# Reshaping a minibinder's interface with a LacI family regulator

The target is a LacI family DNA-binding transcriptional regulator.

Target sequence: MKTGITSFHVARVAQVSQSAVSRTFTPGASVSEGTRRKVMEAARMLGYRPNAHARSLITKRSRIIGVVLSYLDNLFYPIALQRLAEHLQRDGYHVLLFINENPNADNLVNQLLGYHVDGIVIASATLSSGLAKQCAESGIPVVLFNRVMARGSEGAVSSVRGDNLQGGCAVAEFLVNSGHERIAYIAGSQESSTNLEREKGFREALEAKGSRVWAFGVGNYAPAEAASAARTLFSRPRERPDAVFVASDHMAFAVMDTLRFELGLRIPQDVSVVGFDDVPQASWPSYALTTVAQPLERMVSETVGLLRSYLRDDSLQPAQEVVLPGELKIRSSTRDLTGVLHRRSDRKSSTKTQTKSPGGN

Starting minibinder: MRPVKAFSISSDYDGGHFSTRLSISEDDDGSYLVIANRNNRYGREVTLVFPLAEDLEADDDTGVFVLDSRRRR

A model of the two together, with the target as the first chain:
Amino acid sequence: MKTGITSFHVARVAQVSQSAVSRTFTPGASVSEGTRRKVMEAARMLGYRPNAHARSLITKRSRIIGVVLSYLDNLFYPIALQRLAEHLQRDGYHVLLFINENPNADNLVNQLLGYHVDGIVIASATLSSGLAKQCAESGIPVVLFNRVMARGSEGAVSSVRGDNLQGGCAVAEFLVNSGHERIAYIAGSQESSTNLEREKGFREALEAKGSRVWAFGVGNYAPAEAASAARTLFSRPRERPDAVFVASDHMAFAVMDTLRFELGLRIPQDVSVVGFDDVPQASWPSYALTTVAQPLERMVSETVGLLRSYLRDDSLQPAQEVVLPGELKIRSSTRDLTGVLHRRSDRKSSTKTQTKSPGGN
Amino acid sequence: MRPVKAFSISSDYDGGHFSTRLSISEDDDGSYLVIANRNNRYGREVTLVFPLAEDLEADDDTGVFVLDSRRRR
Repeated sequence: MKTGITSFHVARVAQVSQSAVSRTFTPGASVSEGTRRKVMEAARMLGYRPNAHARSLITKRSRIIGVVLSYLDNLFYPIALQRLAEHLQRDGYHVLLFINENPNADNLVNQLLGYHVDGIVIASATLSSGLAKQCAESGIPVVLFNRVMARGSEGAVSSVRGDNLQGGCAVAEFLVNSGHERIAYIAGSQESSTNLEREKGFREALEAKGSRVWAFGVGNYAPAEAASAARTLFSRPRERPDAVFVASDHMAFAVMDTLRFELGLRIPQDVSVVGFDDVPQASWPSYALTTVAQPLERMVSETVGLLRSYLRDDSLQPAQEVVLPGELKIRSSTRDLTGVLHRRSDRKSSTKTQTKSPGGN
Repeated sequence: MRPVKAFSISSDYDGGHFSTRLSISEDDDGSYLVIANRNNRYGREVTLVFPLAEDLEADDDTGVFVLDSRRRR
């Protein structure tokens, strides 16, 4: 038996990826029969032994952070990955990226546990409380990025997220204070903590100001469904919203395209549109989307800081829930209906909104 | 950089104007994971590039990549 033989050596000899080696030795994982054959022959030739005990005998630290990432069509997550990778690479970590299309990350986390990873970041997916507990008992730190554990499982793993409740509240206050009356919401996923908190903050702040959600649609974090919701909400001209809050930017772009090119509406002149995230396209002149900027750099710094703290310091630290405020970025997709007739220019420097009704044309 | 292999984790949808593509590209310095989000209505895209660890093939095991800590793009 050779000390220091790793799954990387097996992967090189077998001419397969390192993850194929890991899946071959992970009970229940999927791997082709041809790949399995190559891996088993290479492992036999090298004297490789893939078990948790071998990990403690061969290496103390892998310097690998596993990252589970979903929703690649929402650029918030690929950009979050870029920032995470940059921060981790400064600390000398490799990133083992798993791209997950399943809203539950359990299968991939089980695979990650076989890789001797030093820590795990799960972005935009959930983890069962049972598997979260298993990771904690194994001494492998896990951080949920932009997600939370279910109530009753607090303390199993750390989480870092934007303050979605405050963000929804800020949008509601902005739209009401700007003179909007028929304010609609297009929701993301009803099962996602991000939508539930954004919707709650938005609805409660509208109610506190004597308003309400005028019309409600569900986009399910899917641009096509958001486009369909917009068609329905705006189908009757007399009942059209004068503003719509869309729970994410990538849905908001589909809504804006639908309102502009299918329904012939002008943004912001006929309807204000607000998103959430502040992805790069929000700043394009074609969208110029007013949106809540998630504090991405702070979220990344806190995530890496938590990992660094757990890995460097042996002191027992409870899991932490980090919530960071976002900032409303005002662009050209929204209008200010207060005092706009015959009064302007001083708004850029004074910030006082006029509450008088306009006197006419 | 030249494409070596392309595969898609598509977000295309009926009535949609965005597509997301993943590809593996290569130059003299090594391999890269490329994530490109294209807005089809406006003909613009956002591209993110991640250096890969040397000599690992990304697609044998669908969705698993090792990003290289020693290279920057």

All structures and outcomes here are computed, with each effect judged at a predicted interface rather than measured.

## The strands and loops facing the target's helices

The first round makes the binder mutations N37→V in strand 3 and L48→Y in strand 4, and predicted binding is about the same. V37 still meets target L75 but cannot keep asparagine's hydrogen bond to target Q281. Y48 holds leucine's place against target P78 and I79 and also reaches Q82. Loss and gain may offset each other, and the starting sequence remains the working design.

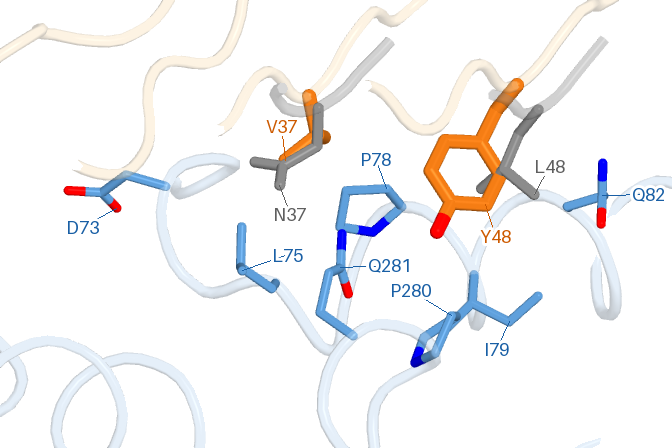
L48→Y and N37→V near target L75, P78, I79, Q82 and Q281, with old side chains gray, new ones orange and target residues blue. Dashes in these pictures mark polar contacts in a single prediction; the description keeps to bonds found in a majority of the models.

With F18→Q in strand 2 and R72→K in the tail, the design ranks far worse. F18 had rested against target F253 and Y287, while R72 had no steady partner. The variant cannot be placed reliably and is dropped. Trading an aromatic ring for a polar amide is the likelier cause, though neither mutation is tested alone.

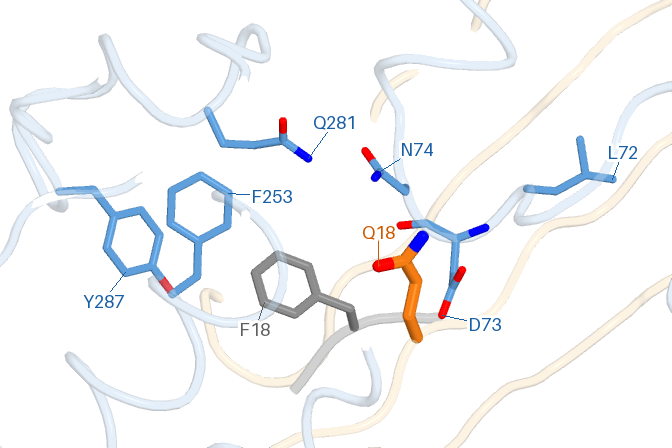
F18→Q, laid onto the earlier design's pose, near target D73, F253 and Y287.

Next, Y42→I and E57→D in loops, with F65→L in strand 6, leave the ranking about level. I42 keeps target S286 and Y287 and exchanges F261 for W284, while D57 loses a faint touch on target S17. L65 gives up target I99 but retains the backbone hydrogen bond to L97, which needs no particular side chain. None is kept.

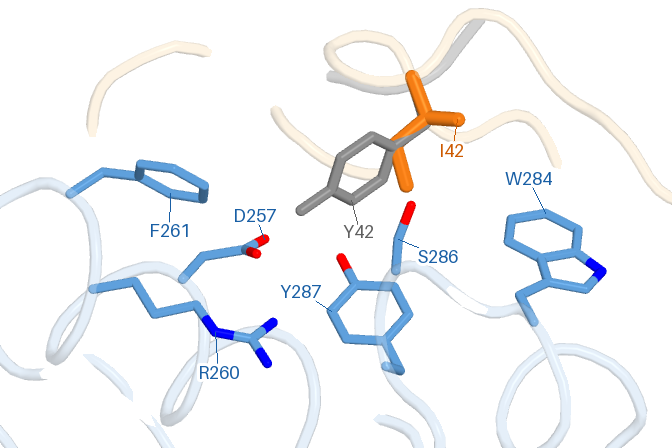
Y42→I beside target F261, W284, S286 and Y287.

Pairing L48→K with D55→V in strand 5 makes predicted binding far weaker, and the pair is discarded with no dependable pose. Lysine would bring a charge against nonpolar target P78 and I79, and valine cannot form D55's salt bridge to target R12. Either could be responsible.

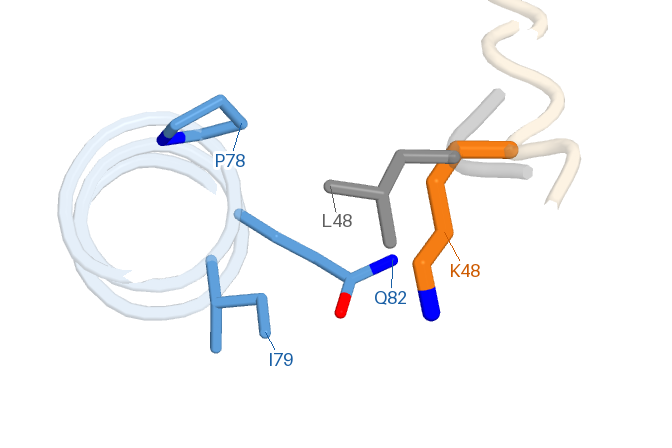
L48→K, laid onto the earlier design's pose, beside target P78, I79 and Q82.

## The pairing strand and the interface loops

The loop mutation Y13→K, together with F65→L, has little effect on predicted binding. K13 lets go of target P223 and A224, and L65 keeps only its backbone bond to target L97. The binder shifts, bringing its H17 and F18 onto target P223, which may compensate. The working design stays as it is.

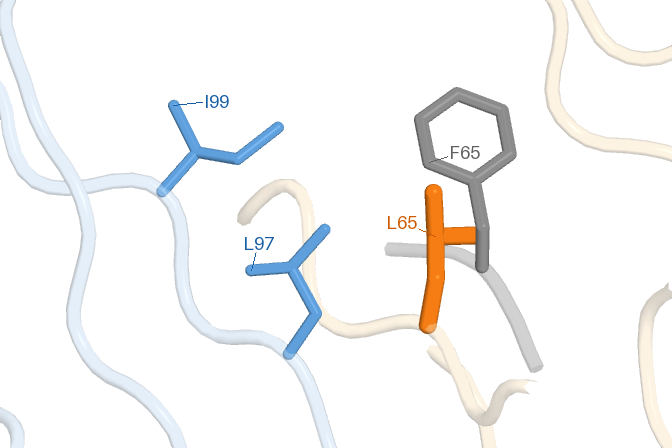
F65→L alongside target L97 and I99.

After S11→R in a loop and G63→F in strand 6, the design ranks better. Serine simply lay against target D73, whereas the long, positive arginine forms salt bridges to target D73 and E101. F63 preserves glycine's backbone bond to target I99. The pose also shifts, setting binder V46 against target Q281 and W284 and giving binder D61 a backbone hydrogen bond to target N100. Charge pairing plausibly helps, but the mutations are not separated, and both carry forward.

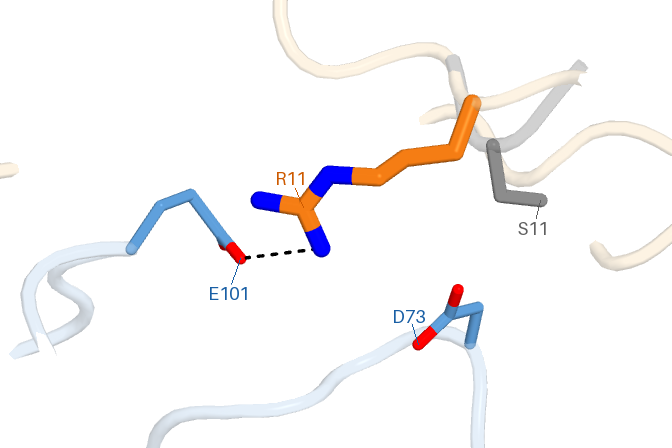
S11→R with target D73 and E101.

Combining Y13→F, F18→Y and, in strand 6, V66→A produces no clear change in rank. F13 stays on target P223, trading A224 and A254 for D73. Binder F18 had lost its steady contacts in the working design, but Y18 meets target A254 and hydrogen-bonds to D257. Like valine, A66 only grazes target V95 and L96. The contacts seem merely redistributed, and the set is left behind.

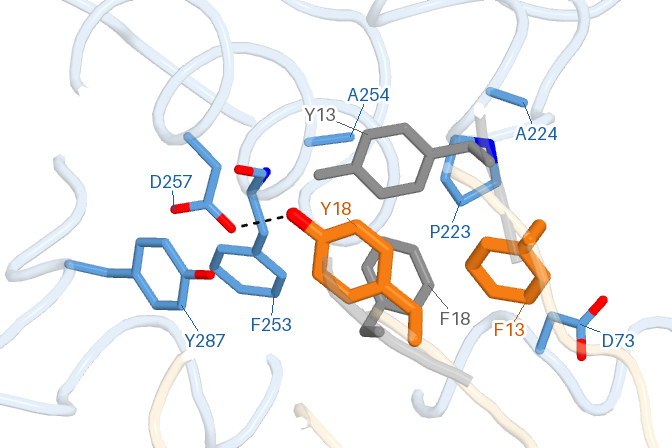
F18→Y and Y13→F among target D73, P223, A224, A254 and D257.

Making K5→R in strand 1 with the loop mutations R41→F and D61→L weakens predicted binding. Position 5 has no steady partner either way. F41 keeps target F261 but forfeits the salt bridge to D257. L61 swaps the bond to target N100 for a backbone bond to E101 and contact with N102. The new nonpolar side chains may suit these partly polar surroundings less well, and the mutations are dropped.

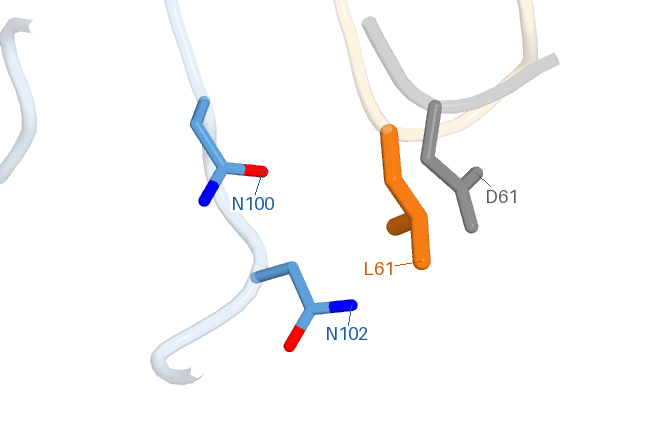
D61→L next to target N100 and N102.

## The surfaces around target P78, P223 and D73

A round of L48→F and D55→L ranks far worse, yields no trustworthy pose and is discarded. In the working design, L48 lies against target P78 and I79, and D55 only brushes target T6 and F8. Those contacts do not explain so large a fall. Both variants replacing D55 with a nonpolar residue fare badly, which casts suspicion on that change, although both also alter L48.

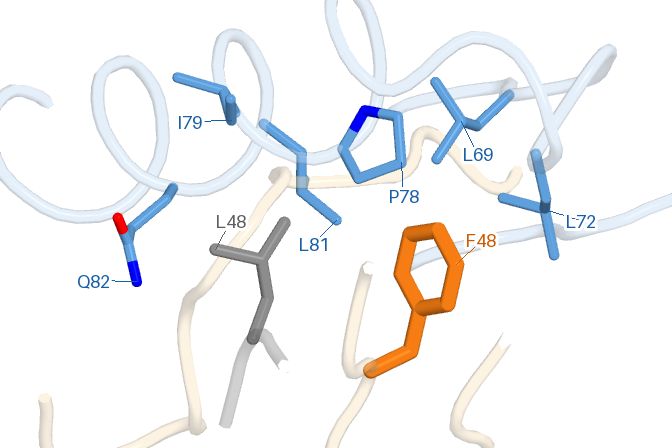
L48→F, laid onto the earlier design's pose, near target P78, I79, L81 and Q82.

With H17→F in a loop, N37→Q in strand 3 and R71→P in the tail, predicted binding is stronger. Histidine hardly reached target D257, but the more hydrophobic phenylalanine settles against target P223, A227, A254 and D257. The longer Q37 keeps target L75 and the hydrogen bond to Q281, and adds a bond to the backbone of target D73. Position 71 stays unengaged. Filling a largely nonpolar patch and extending the hydrogen bonding may both contribute, even as binder R41's salt bridge to target D257 gives way to simple packing. All three mutations join the working design.

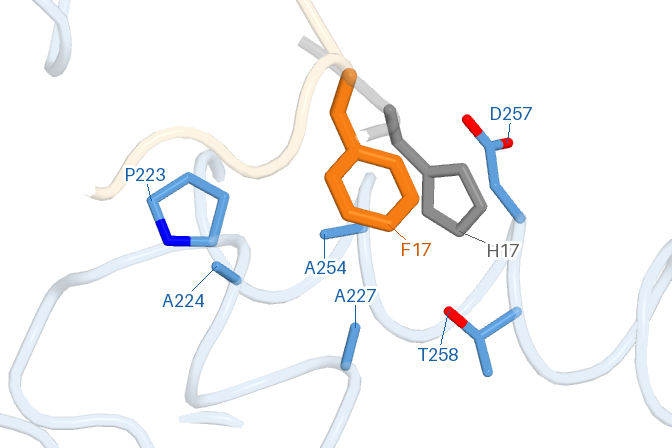
H17→F among target P223, A227, A254 and D257.

R11→Y, accompanied by L56→T in strand 5, ranks worse. Y11 leans on target L72 and D73 but lacks the charge for arginine's salt bridge to D73. The smaller, more polar T56 loses leucine's contact with target Y115. Either loss could matter, and R11 and L56 stay.

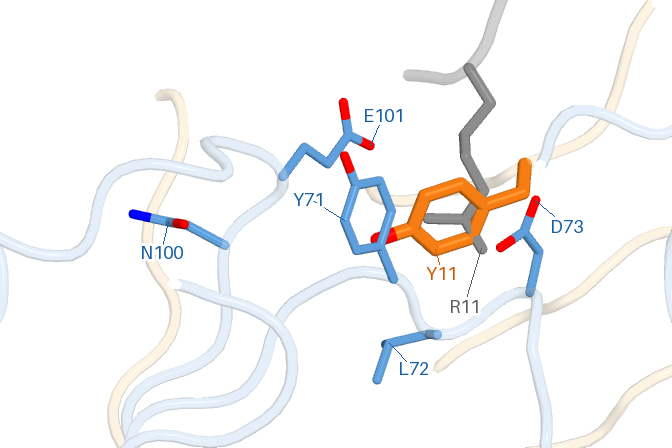
R11→Y, with the old binder laid onto the new pose, near target L72, D73 and E101.

When L48→F comes with V66→D and the tail mutation S69→A, predicted binding is weaker. F48 adds target Q82 to P78 and I79, D66 puts a charge against target L96, and A69 just skims target Q89. The binder shifts, its T20 and Q37 move their hydrogen bonds off target D73, and its L22 leaves target I99. That rearrangement or the new charge may be the cost, and nothing is kept. F48 does allow a pose here, which again points tentatively to position 55 in the earlier collapse.

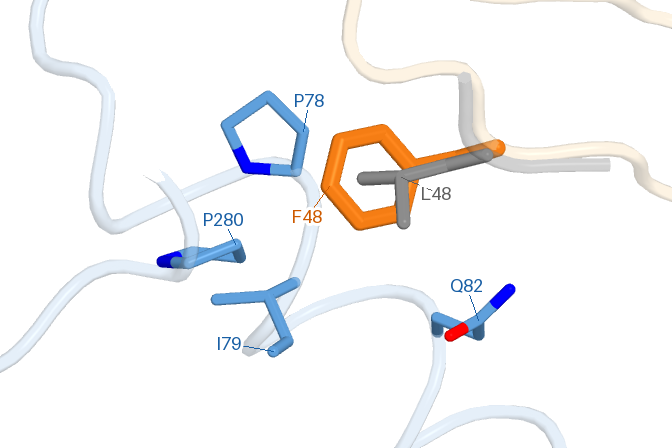
L48→F beside target P78, I79, Q82 and P280.

## The tail and the outer contacts

S10→G, D68→T and R70→E, all outside the strands, rank about even with the working design. G10 comes only lightly against target E101, and position 70 has no steady partner with either charge. T68 retains the backbone hydrogen bond to target Q89, probably explaining its tolerance. These mutations are not adopted.

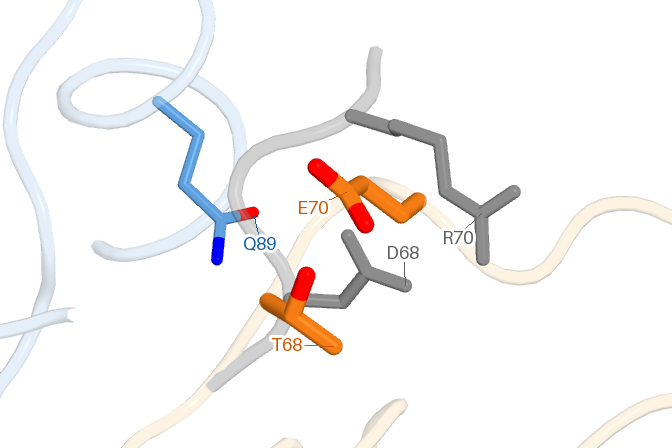
D68→T and R70→E with target Q89.

Introducing R41→P and L56→Y makes the design rank worse. P41 still meets target D257 and F261, though proline may constrain the loop. Y56 loses target Y115, as threonine did, suggesting that leucine fits there better than either. Both mutations are set aside.

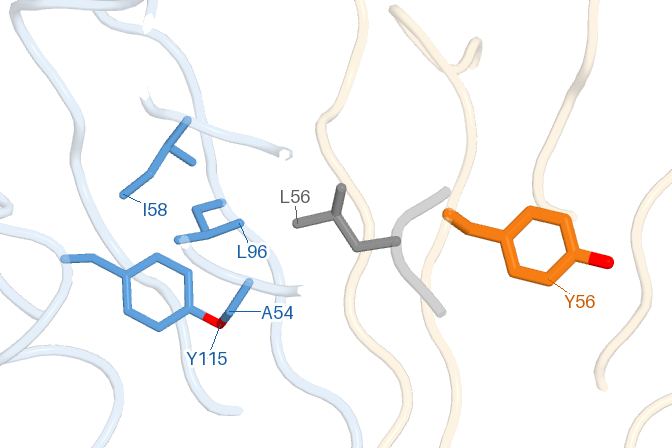
L56→Y near target A54, I58, L96 and Y115.

## The interface as a whole

The best design overall carries S11→R, H17→F, N37→Q, G63→F and R71→P. It ranks better than the start and has a confidently predicted interface.

Final sequence: MRPVKAFSISRDYDGGFFSTRLSISEDDDGSYLVIAQRNNRYGREVTLVFPLAEDLEADDDTFVFVLDSRPRR

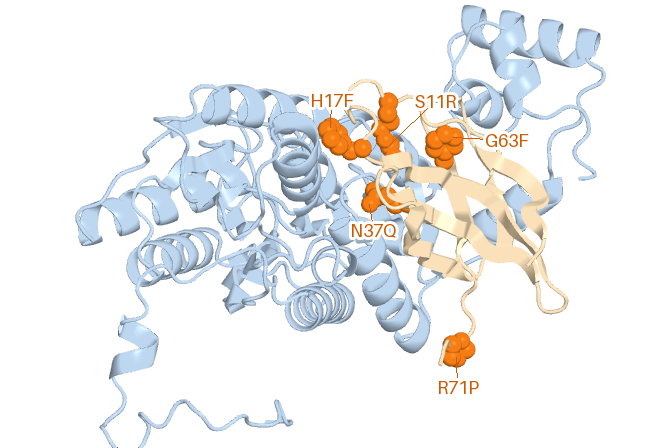
The final complex, with the target pale blue, the binder pale orange and side chains that differ from the start as orange spheres.

The predictions favor a binder whose residues 63, 65 and 67 pair backbone to backbone with target I99, L97 and V95. Around target D73, they favor a positive side chain at binder position 11 and a long amide at 37 that also reaches target Q281. They also favor a hydrophobic ring at 17 for the patch around target P223 and A254, leucine at 48 for target P78 and I79, leucine at 56 for target Y115, and arginine at 41 beside target D257 and F261.

Binder positions 13, 42 and 65 and much of the tail appear tolerant. The changes to avoid are losing the ring at 18, making 55 or 61 nonpolar, placing lysine or phenylalanine at 48, and putting an acid at 66. Because the mutations come in groups, each of these preferences remains an inference.